A binder for this site on a PpiC domain-containing protein from Embleya has to cover hydrophobic side chains that lie among acids, lysines and histidines. It must also satisfy the loop backbone groups that lose their water when it docks. Every structure and outcome described here was computed, and none was verified by experiment.

Target sequence: MIDNSVTALGPGAPGGDDPGATMSDALEYHVLHIAVETESEGRAILDELARDPGRFGELARKRSKDPLSAAKGGDLGWGQEDDYADAFAEALVALRPGRVSDLVPAQYGFHIIKLVDTRPARHVDED

Starting nanobody (VHH): EVQLVESGGRLVRTGGSLRLSCAASGRTLSNFSMGWFRQAPGKEREVVAAITPNGRDTWHADFVKGRFTISRDNAKNTVYLQMNSLKPEDTAVYYCAAWSVLGDDGLRFYWGQGTQVTVSS

A model of the two together, with the target as the first chain:
């Protein structure tokens, strides 16, 4: 079953008798973001978050240009590193839970990323 | 590189139903979020509904409160908007959009040309 994350099946554990027994040591990340078109809007939002970190959800709803997550206070749900473009993923994995990134450029626009939490990726029995 | 073509807009009576379709060509959009926006004359374009790339999560604006349902069929590279219990205030040009904010493109939105929906009293 393919959901919105990419699931890769890798080699099994030593012993070789279970070809699909792939252990995922990857983390899942609970991620919020605010996407903006310009650096100046991004800097303004970061300044507001520095004064009141609790406003992330409000600012996402009002200012983010990503319609789906903006409606949810910036919430992207749980994802794995491979779900994101390289620059986004690089910034995300450098964060500790509760922290907000600096501006992260994309080809069009910028992201402000908040890591809420991490968890081990759920291992899947390779049926 | 991506082309979106909406269809299904027409004149209907208050209380009627329509189904809008948006077919994509040029490339597969299975990695894209998709959505429907609308713009009435003299008003700003507003988001109506959005759906994740795999179709599992949806969002609908409050002003369509259970009357509209977005869905997608990735095998057909198509997104739909089922519009029920239509009201005159739903009259607008409806636009399909696709975006992949988490991908390399960021805020690059691809837009269709729009399809007119008119709801008469």
């Amino acid at each position: 079953m393919i959901d919105n994350s990419v699931t890769a099946l890798g080699p099994g554990a030593p012993g070789g008798d279970d070809p699909g027994a792939t252990m995922s040591d990857a983390l899942e990340y609970h991620v919020l973001h605010i996407a903006v078109e310009t650096e100046s809007e991004g800097r303004a939002i970061l300044d507001e978050l520095a004064r009141d970190p609790g406003r992330f959800g409000e600012l996402a709803r009002k200012r983010s240009k990503d319609p789906l997550s903006a409606a949810k206070g910036g919430d992207l749900g749980w994802g794995q590193e491979d779900d994101y473009a390289d620059a986004f993923a690089e910034a995300l994995v450098a964060l500790r839970p509760g922290r907000v990134s600096d501006l992260v450029p994309a080809q069009y626009g910028f992201h402000i990323i908040k890591l809420v939490d991490t968890r081990p990726a759920r291992h899947v029995d390779e049926d | 590189e991506v082309q979106l073509v909406e269809s299904g807009g027409r004149l209907v009576r208050t209380g009627g139903s329509l189904r809008l379709s948006c077919a994509a060509s040029g490339r597969t959009l299975s990695n894209f979020s998709m959505g429907w926006f609308r713009q009435a004359p003299g008003k700003e374009r507003e988001v109506v509904a959005a759906i994740t790339p795999n179709g599992r999560d949806t969002w609908h604006a409050d002003f369509v409160k259970g009357r509209f349902t977005i869905s997608r069929d990735n095998a057909k590279n198509t997104v739909y908007l089922q519009m029920n219990s239509l009201k005159p205030e739903d009259t607008a040009v409806y636009y399909c959009a696709a975006w992949s904010v988490l991908g390399d493109d960021g805020l690059r939105f691809y837009w269709g040309q729009g399809t007119q929906v008119t709801v008469s009293s």

Residues are numbered sequentially along each chain, not by an antibody scheme. The starting nanobody worked mainly through CDR3, which laid V101, L102 and L107 against the target and hydrogen-bonded to the backbone of target A85, Q107 and Y108. Binder W99 and F109 met target P67, while CDR2 reached target L68 and A71. Each mutant was compared with its parent, the best design up to that point.

L107F, in CDR3, was predicted to diminish binding sharply. The leucine had rested against target A35, V36, E37 and K65, with its backbone hydrogen-bonded to that of target Y108. With phenylalanine, the nanobody could not be placed reliably. A rigid aromatic ring probably did not fit the space that the branched leucine occupied.

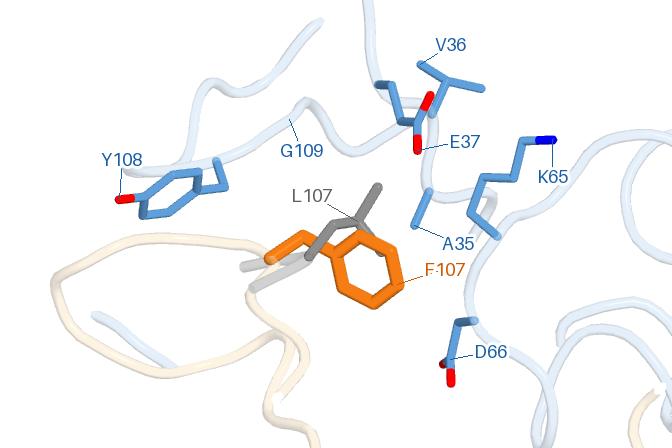
L107F laid onto the parent's pose, with the old side chain in gray, the new one in orange and target residues, including A35, V36, E37 and K65, in blue. The close-ups each come from a single predicted structure, whose polar contacts are dashed; the text follows the consensus of the predictions, so the two can differ.

G103Y, also in CDR3, was predicted to be neutral and was not kept. The glycine had only grazed target A85, and the tyrosine found no lasting partner. Binder W99 gained contact with target L68, and binder D105 with target A106 and the Q107 backbone. Meanwhile, binder V101 lost its hydrogen bond to target H111, and binder L107 left target A35 and V36. These gains and losses may have cancelled out.

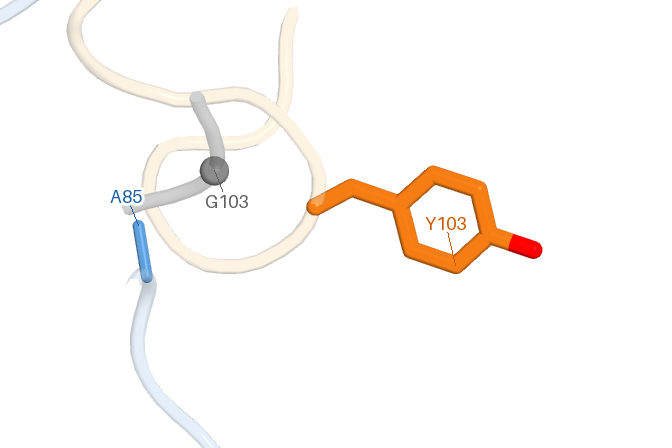
G103Y shown with target A85.

With D104E+D105E in CDR3, the modelled interaction got much stronger, and this mutant became the parent. The glutamates preserved the aspartates' backbone hydrogen bonds to target Q107 and Y108. Binder E104 also reached target A85 and hydrogen-bonded to the backbone of target D86, despite lying near that residue's negative charge. The extra methylene plausibly supplied useful reach, but neither mutation was tested alone, so the credit belongs to the pair.

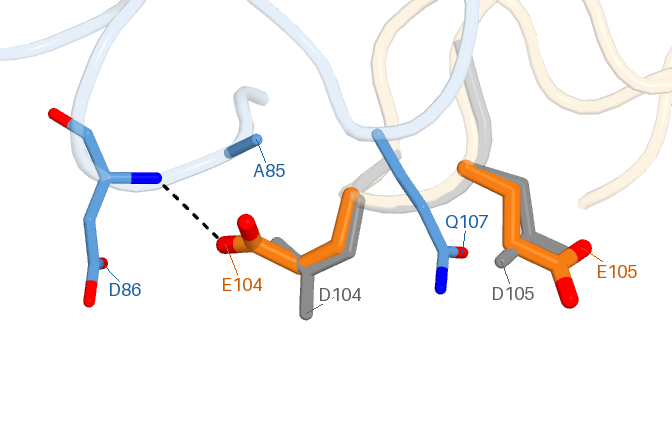
D104E+D105E shown with target A85, D86 and Q107.

The CDR3 mutant V101Q ranked worse than its parent. Glutamine retained the valine's contacts with target H33 and D66 and added target L76, but the backbone hydrogen bond to target H111 disappeared. So did a hydrogen bond between binder R108 and target Y108. Burying a flexible polar amide may have cost more than the added contact returned.

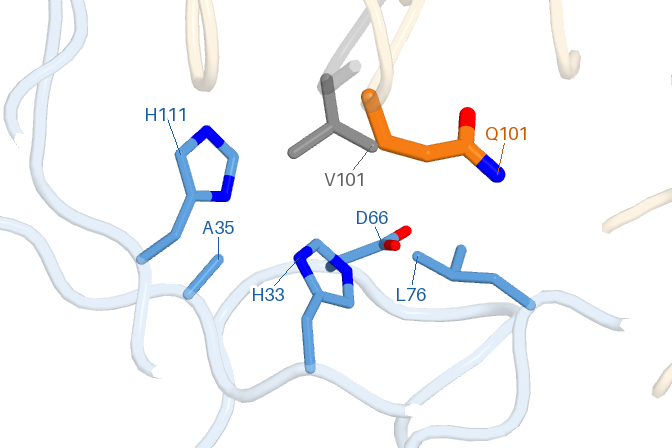
V101Q shown with target H33, D66, L76 and H111.

I51R+E105R, spanning CDR2 and CDR3, was computed to be strongly unfavorable. Binder I51 had brushed target L68, whereas R51 made no consistent contact. Binder R105 kept the backbone hydrogen bond to target Y108 and also leaned on that residue, and framework V47 met target P67. These contacts do not explain the loss. Added positive charge or disturbed packing inside the nanobody could have contributed, and neither mutation can be singled out.

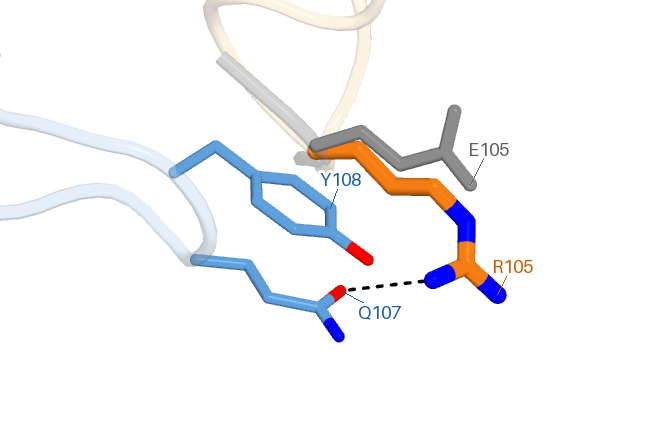
The E105R mutation shown with target Q107 and Y108.

F109D, in CDR3, was predicted to be severely deleterious. The phenylalanine had lain against target P67, and the aspartate mutant yielded no trustworthy binding geometry. Aromatic rings pair well with the nonpolar ring of proline, and a small, strongly hydrated carboxylate was presumably a poor substitute.

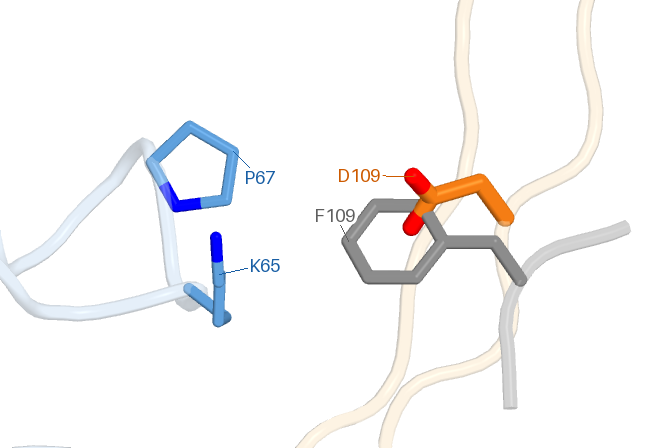
F109D shown with target K65 and P67.

T52S, in CDR2, was predicted to boost binding and was carried forward. Threonine and serine alike only skimmed target L68, and binder R108 lost its hydrogen bond to target Y108, so the contacts offer no clear reason for the gain. Removing a methyl group while keeping the hydroxyl may have let CDR2 settle more comfortably.

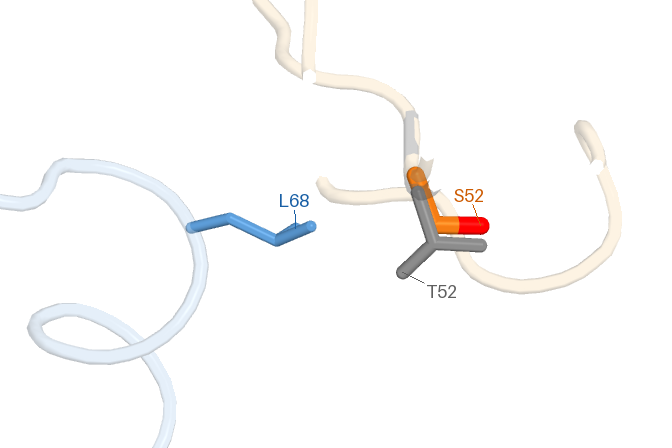
T52S shown with target L68.

G103F, in CDR3, made the modelled interaction weaker. The glycine had been in marginal contact with target A85, and the phenylalanine only glanced off target D83 and A85. Together with the neutral tyrosine mutant on an earlier parent, this suggested that the position offered an aromatic ring little to bury itself against.

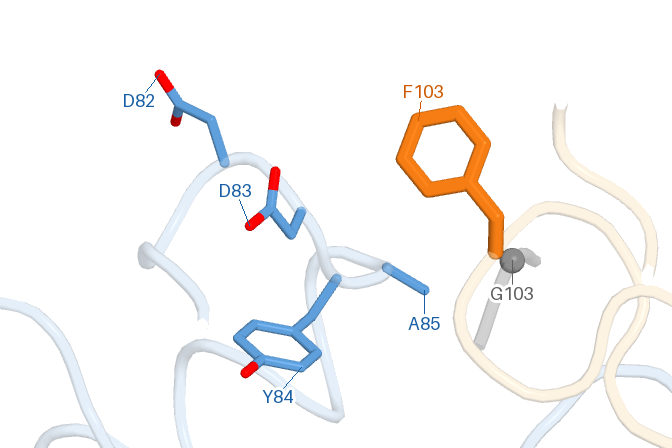
G103F shown with target D82, D83, Y84 and A85.

G106V, further along CDR3, ranked far worse. The glycine had lightly touched target A106 and Y108, while the valine pressed against target H111. Binder L102 came away from target L76 and F88, and binder E104 from target A85. A β-branched residue needs more room and allows fewer backbone conformations than glycine, so it probably reshaped the loop at its neighbors' expense.

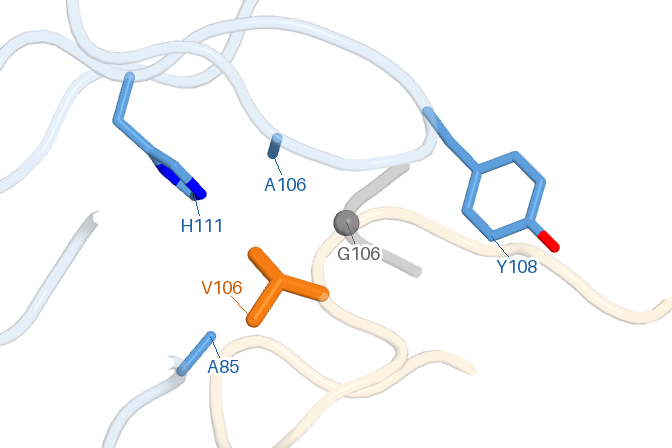
G106V shown with target A85, A106, Y108 and H111.

For L107Q in CDR3, the prediction was a large loss of binding. The leucine's seat among target A35, V36, E37 and K65 gave way to a complex with no dependable arrangement. Glutamine is close to leucine in size, which points to polarity as the likely problem. Even charged residues such as glutamate and lysine present aliphatic stems that can suit a hydrophobic partner.

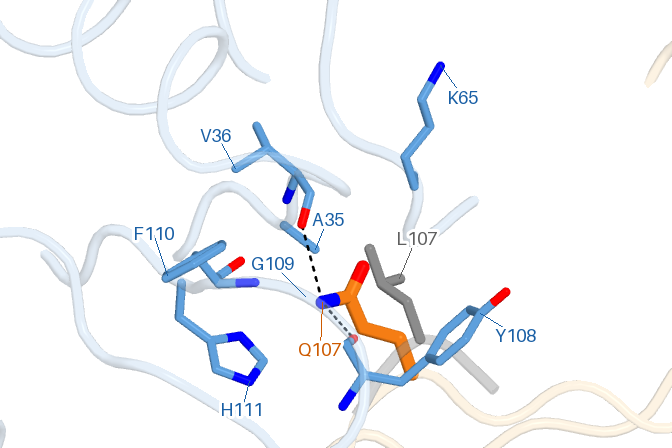
L107Q shown with target A35, V36, K65 and Y108.

The CDR3 mutation R108T was computed to be highly unfavorable. Arginine had lain against target Y108, which threonine scarcely reached. Binder E104 and E105 lost their hydrogen bonds to the backbone of target D86, Q107 and Y108. New contacts from binder W59 to target K72 and from binder W99 to target L68 did not compensate. The long arginine may have helped hold this stretch of CDR3 in register.

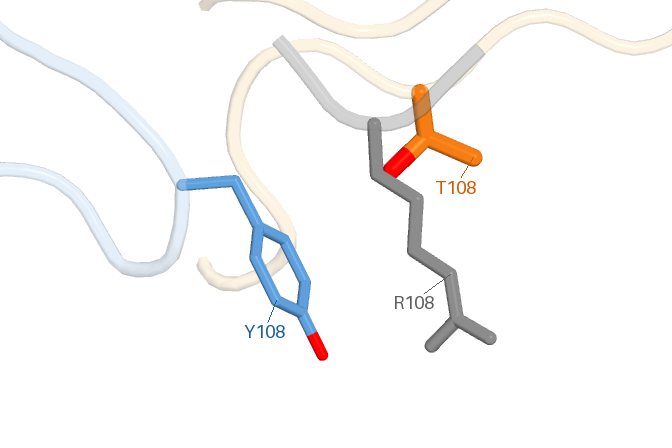
R108T shown with target Y108.

W59M, in CDR2, ranked better and became the new parent. Tryptophan had contacted target A71, whereas methionine reached target L68 as well, and framework V47 settled against target P67. The slimmer, flexible side chain probably followed this helical surface more closely than the rigid indole could.

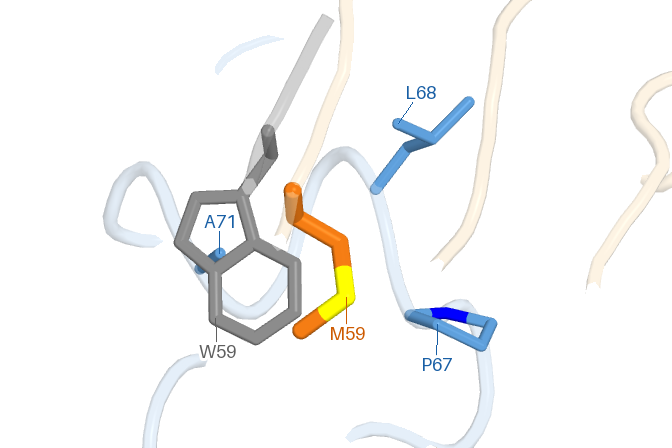
W59M shown with target P67, L68 and A71.

With R108D in CDR3, the modelled interaction got much weaker. Aspartate still lay against target Y108, as arginine had, so the contacts do not account for the drop. Like threonine, it lacks arginine's length and positive charge, either of which could favor a tyrosine partner. It also added an acid to a loop already carrying E104 and E105.

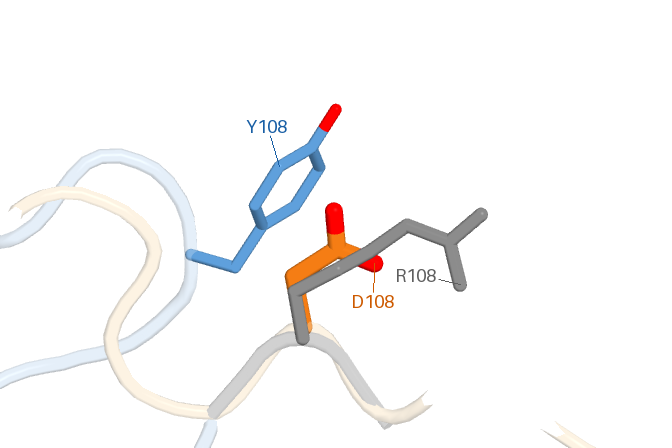
R108D shown with target Y108.

L107Y, in CDR3, was predicted to be strongly deleterious. Tyrosine kept the contacts with target E37 and K65 and the backbone hydrogen bond to target Y108, but gave up the leucine's packing against target A35, V36 and Y108. Binder M59 also left target L68, although binder R108 regained its hydrogen bond to target Y108. As with phenylalanine, the ring seemed unable to sit where leucine had.

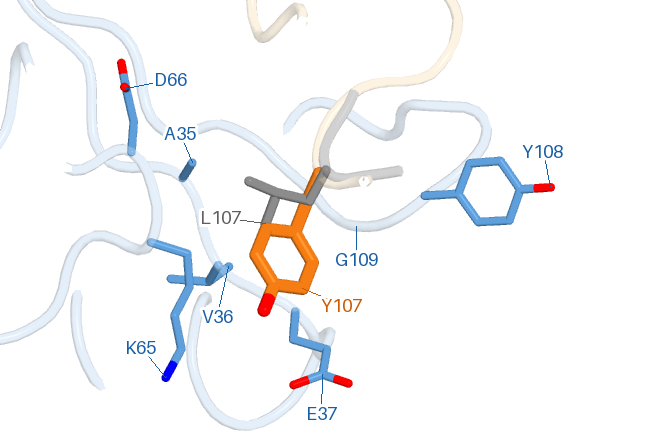
L107Y shown with target A35, V36, E37, K65 and Y108.

W99R, at the start of CDR3, ranked far worse than the parent. The tryptophan had covered target P67, and with arginine the nanobody's position on the target became uncertain. A flexible, charged side chain probably could not replace the broad aromatic face, echoing the result for F109D against the same proline.

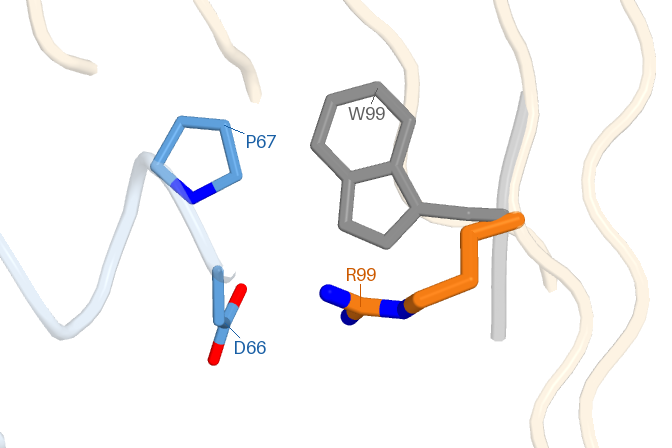
W99R laid onto the parent's pose, shown with target D66 and P67.

The best design overall was T52S+W59M+D104E+D105E. It ranked far better than the starting nanobody, and its interface was predicted with confidence.

Final sequence: EVQLVESGGRLVRTGGSLRLSCAASGRTLSNFSMGWFRQAPGKEREVVAAISPNGRDTMHADFVKGRFTISRDNAKNTVYLQMNSLKPEDTAVYYCAAWSVLGEEGLRFYWGQGTQVTVSS

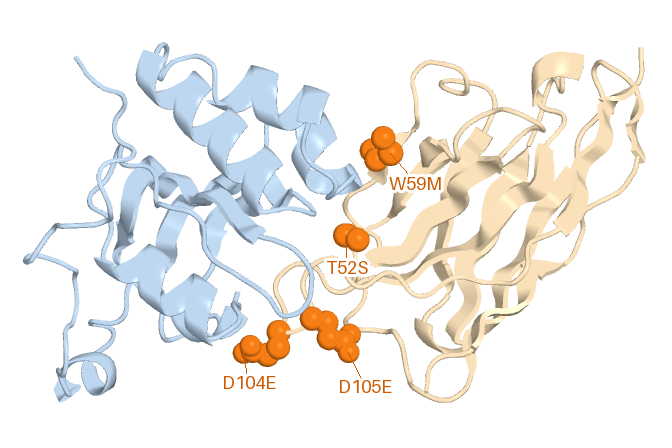
The whole final complex, with the target in pale blue, the binder in pale orange and the side chains that differ from the start as orange spheres.

Across the series, the predictions favored close-fitting nonpolar cover for the target's helical patch. Binder W99 and F109, joined by framework F37 and V47, gathered around target P67, and a charged replacement for either CDR3 aromatic was very costly. Binder A50 and the flexible M59 covered target L68 and A71, with a salt bridge from binder D57 to target K72 alongside. Serine was preferred to threonine at binder position 52.

In the middle of CDR3, the predictions favored a compact valine at 101 and leucine at 107, where aromatic rings and a polar amide all fared badly. Binder L102 lay against target L76, Y84 and F88, though it was never varied. Glutamates at binder 104 and 105, taken together, were preferred to aspartates along the stretch that paired with the backbone of target Q107 and Y108. That stretch did best followed by glycine at binder 106 and by arginine at binder 108, facing target Y108. The predictions argued against branching at that glycine or a short side chain in place of that arginine, and they gave no reward for aromatic bulk at binder 103.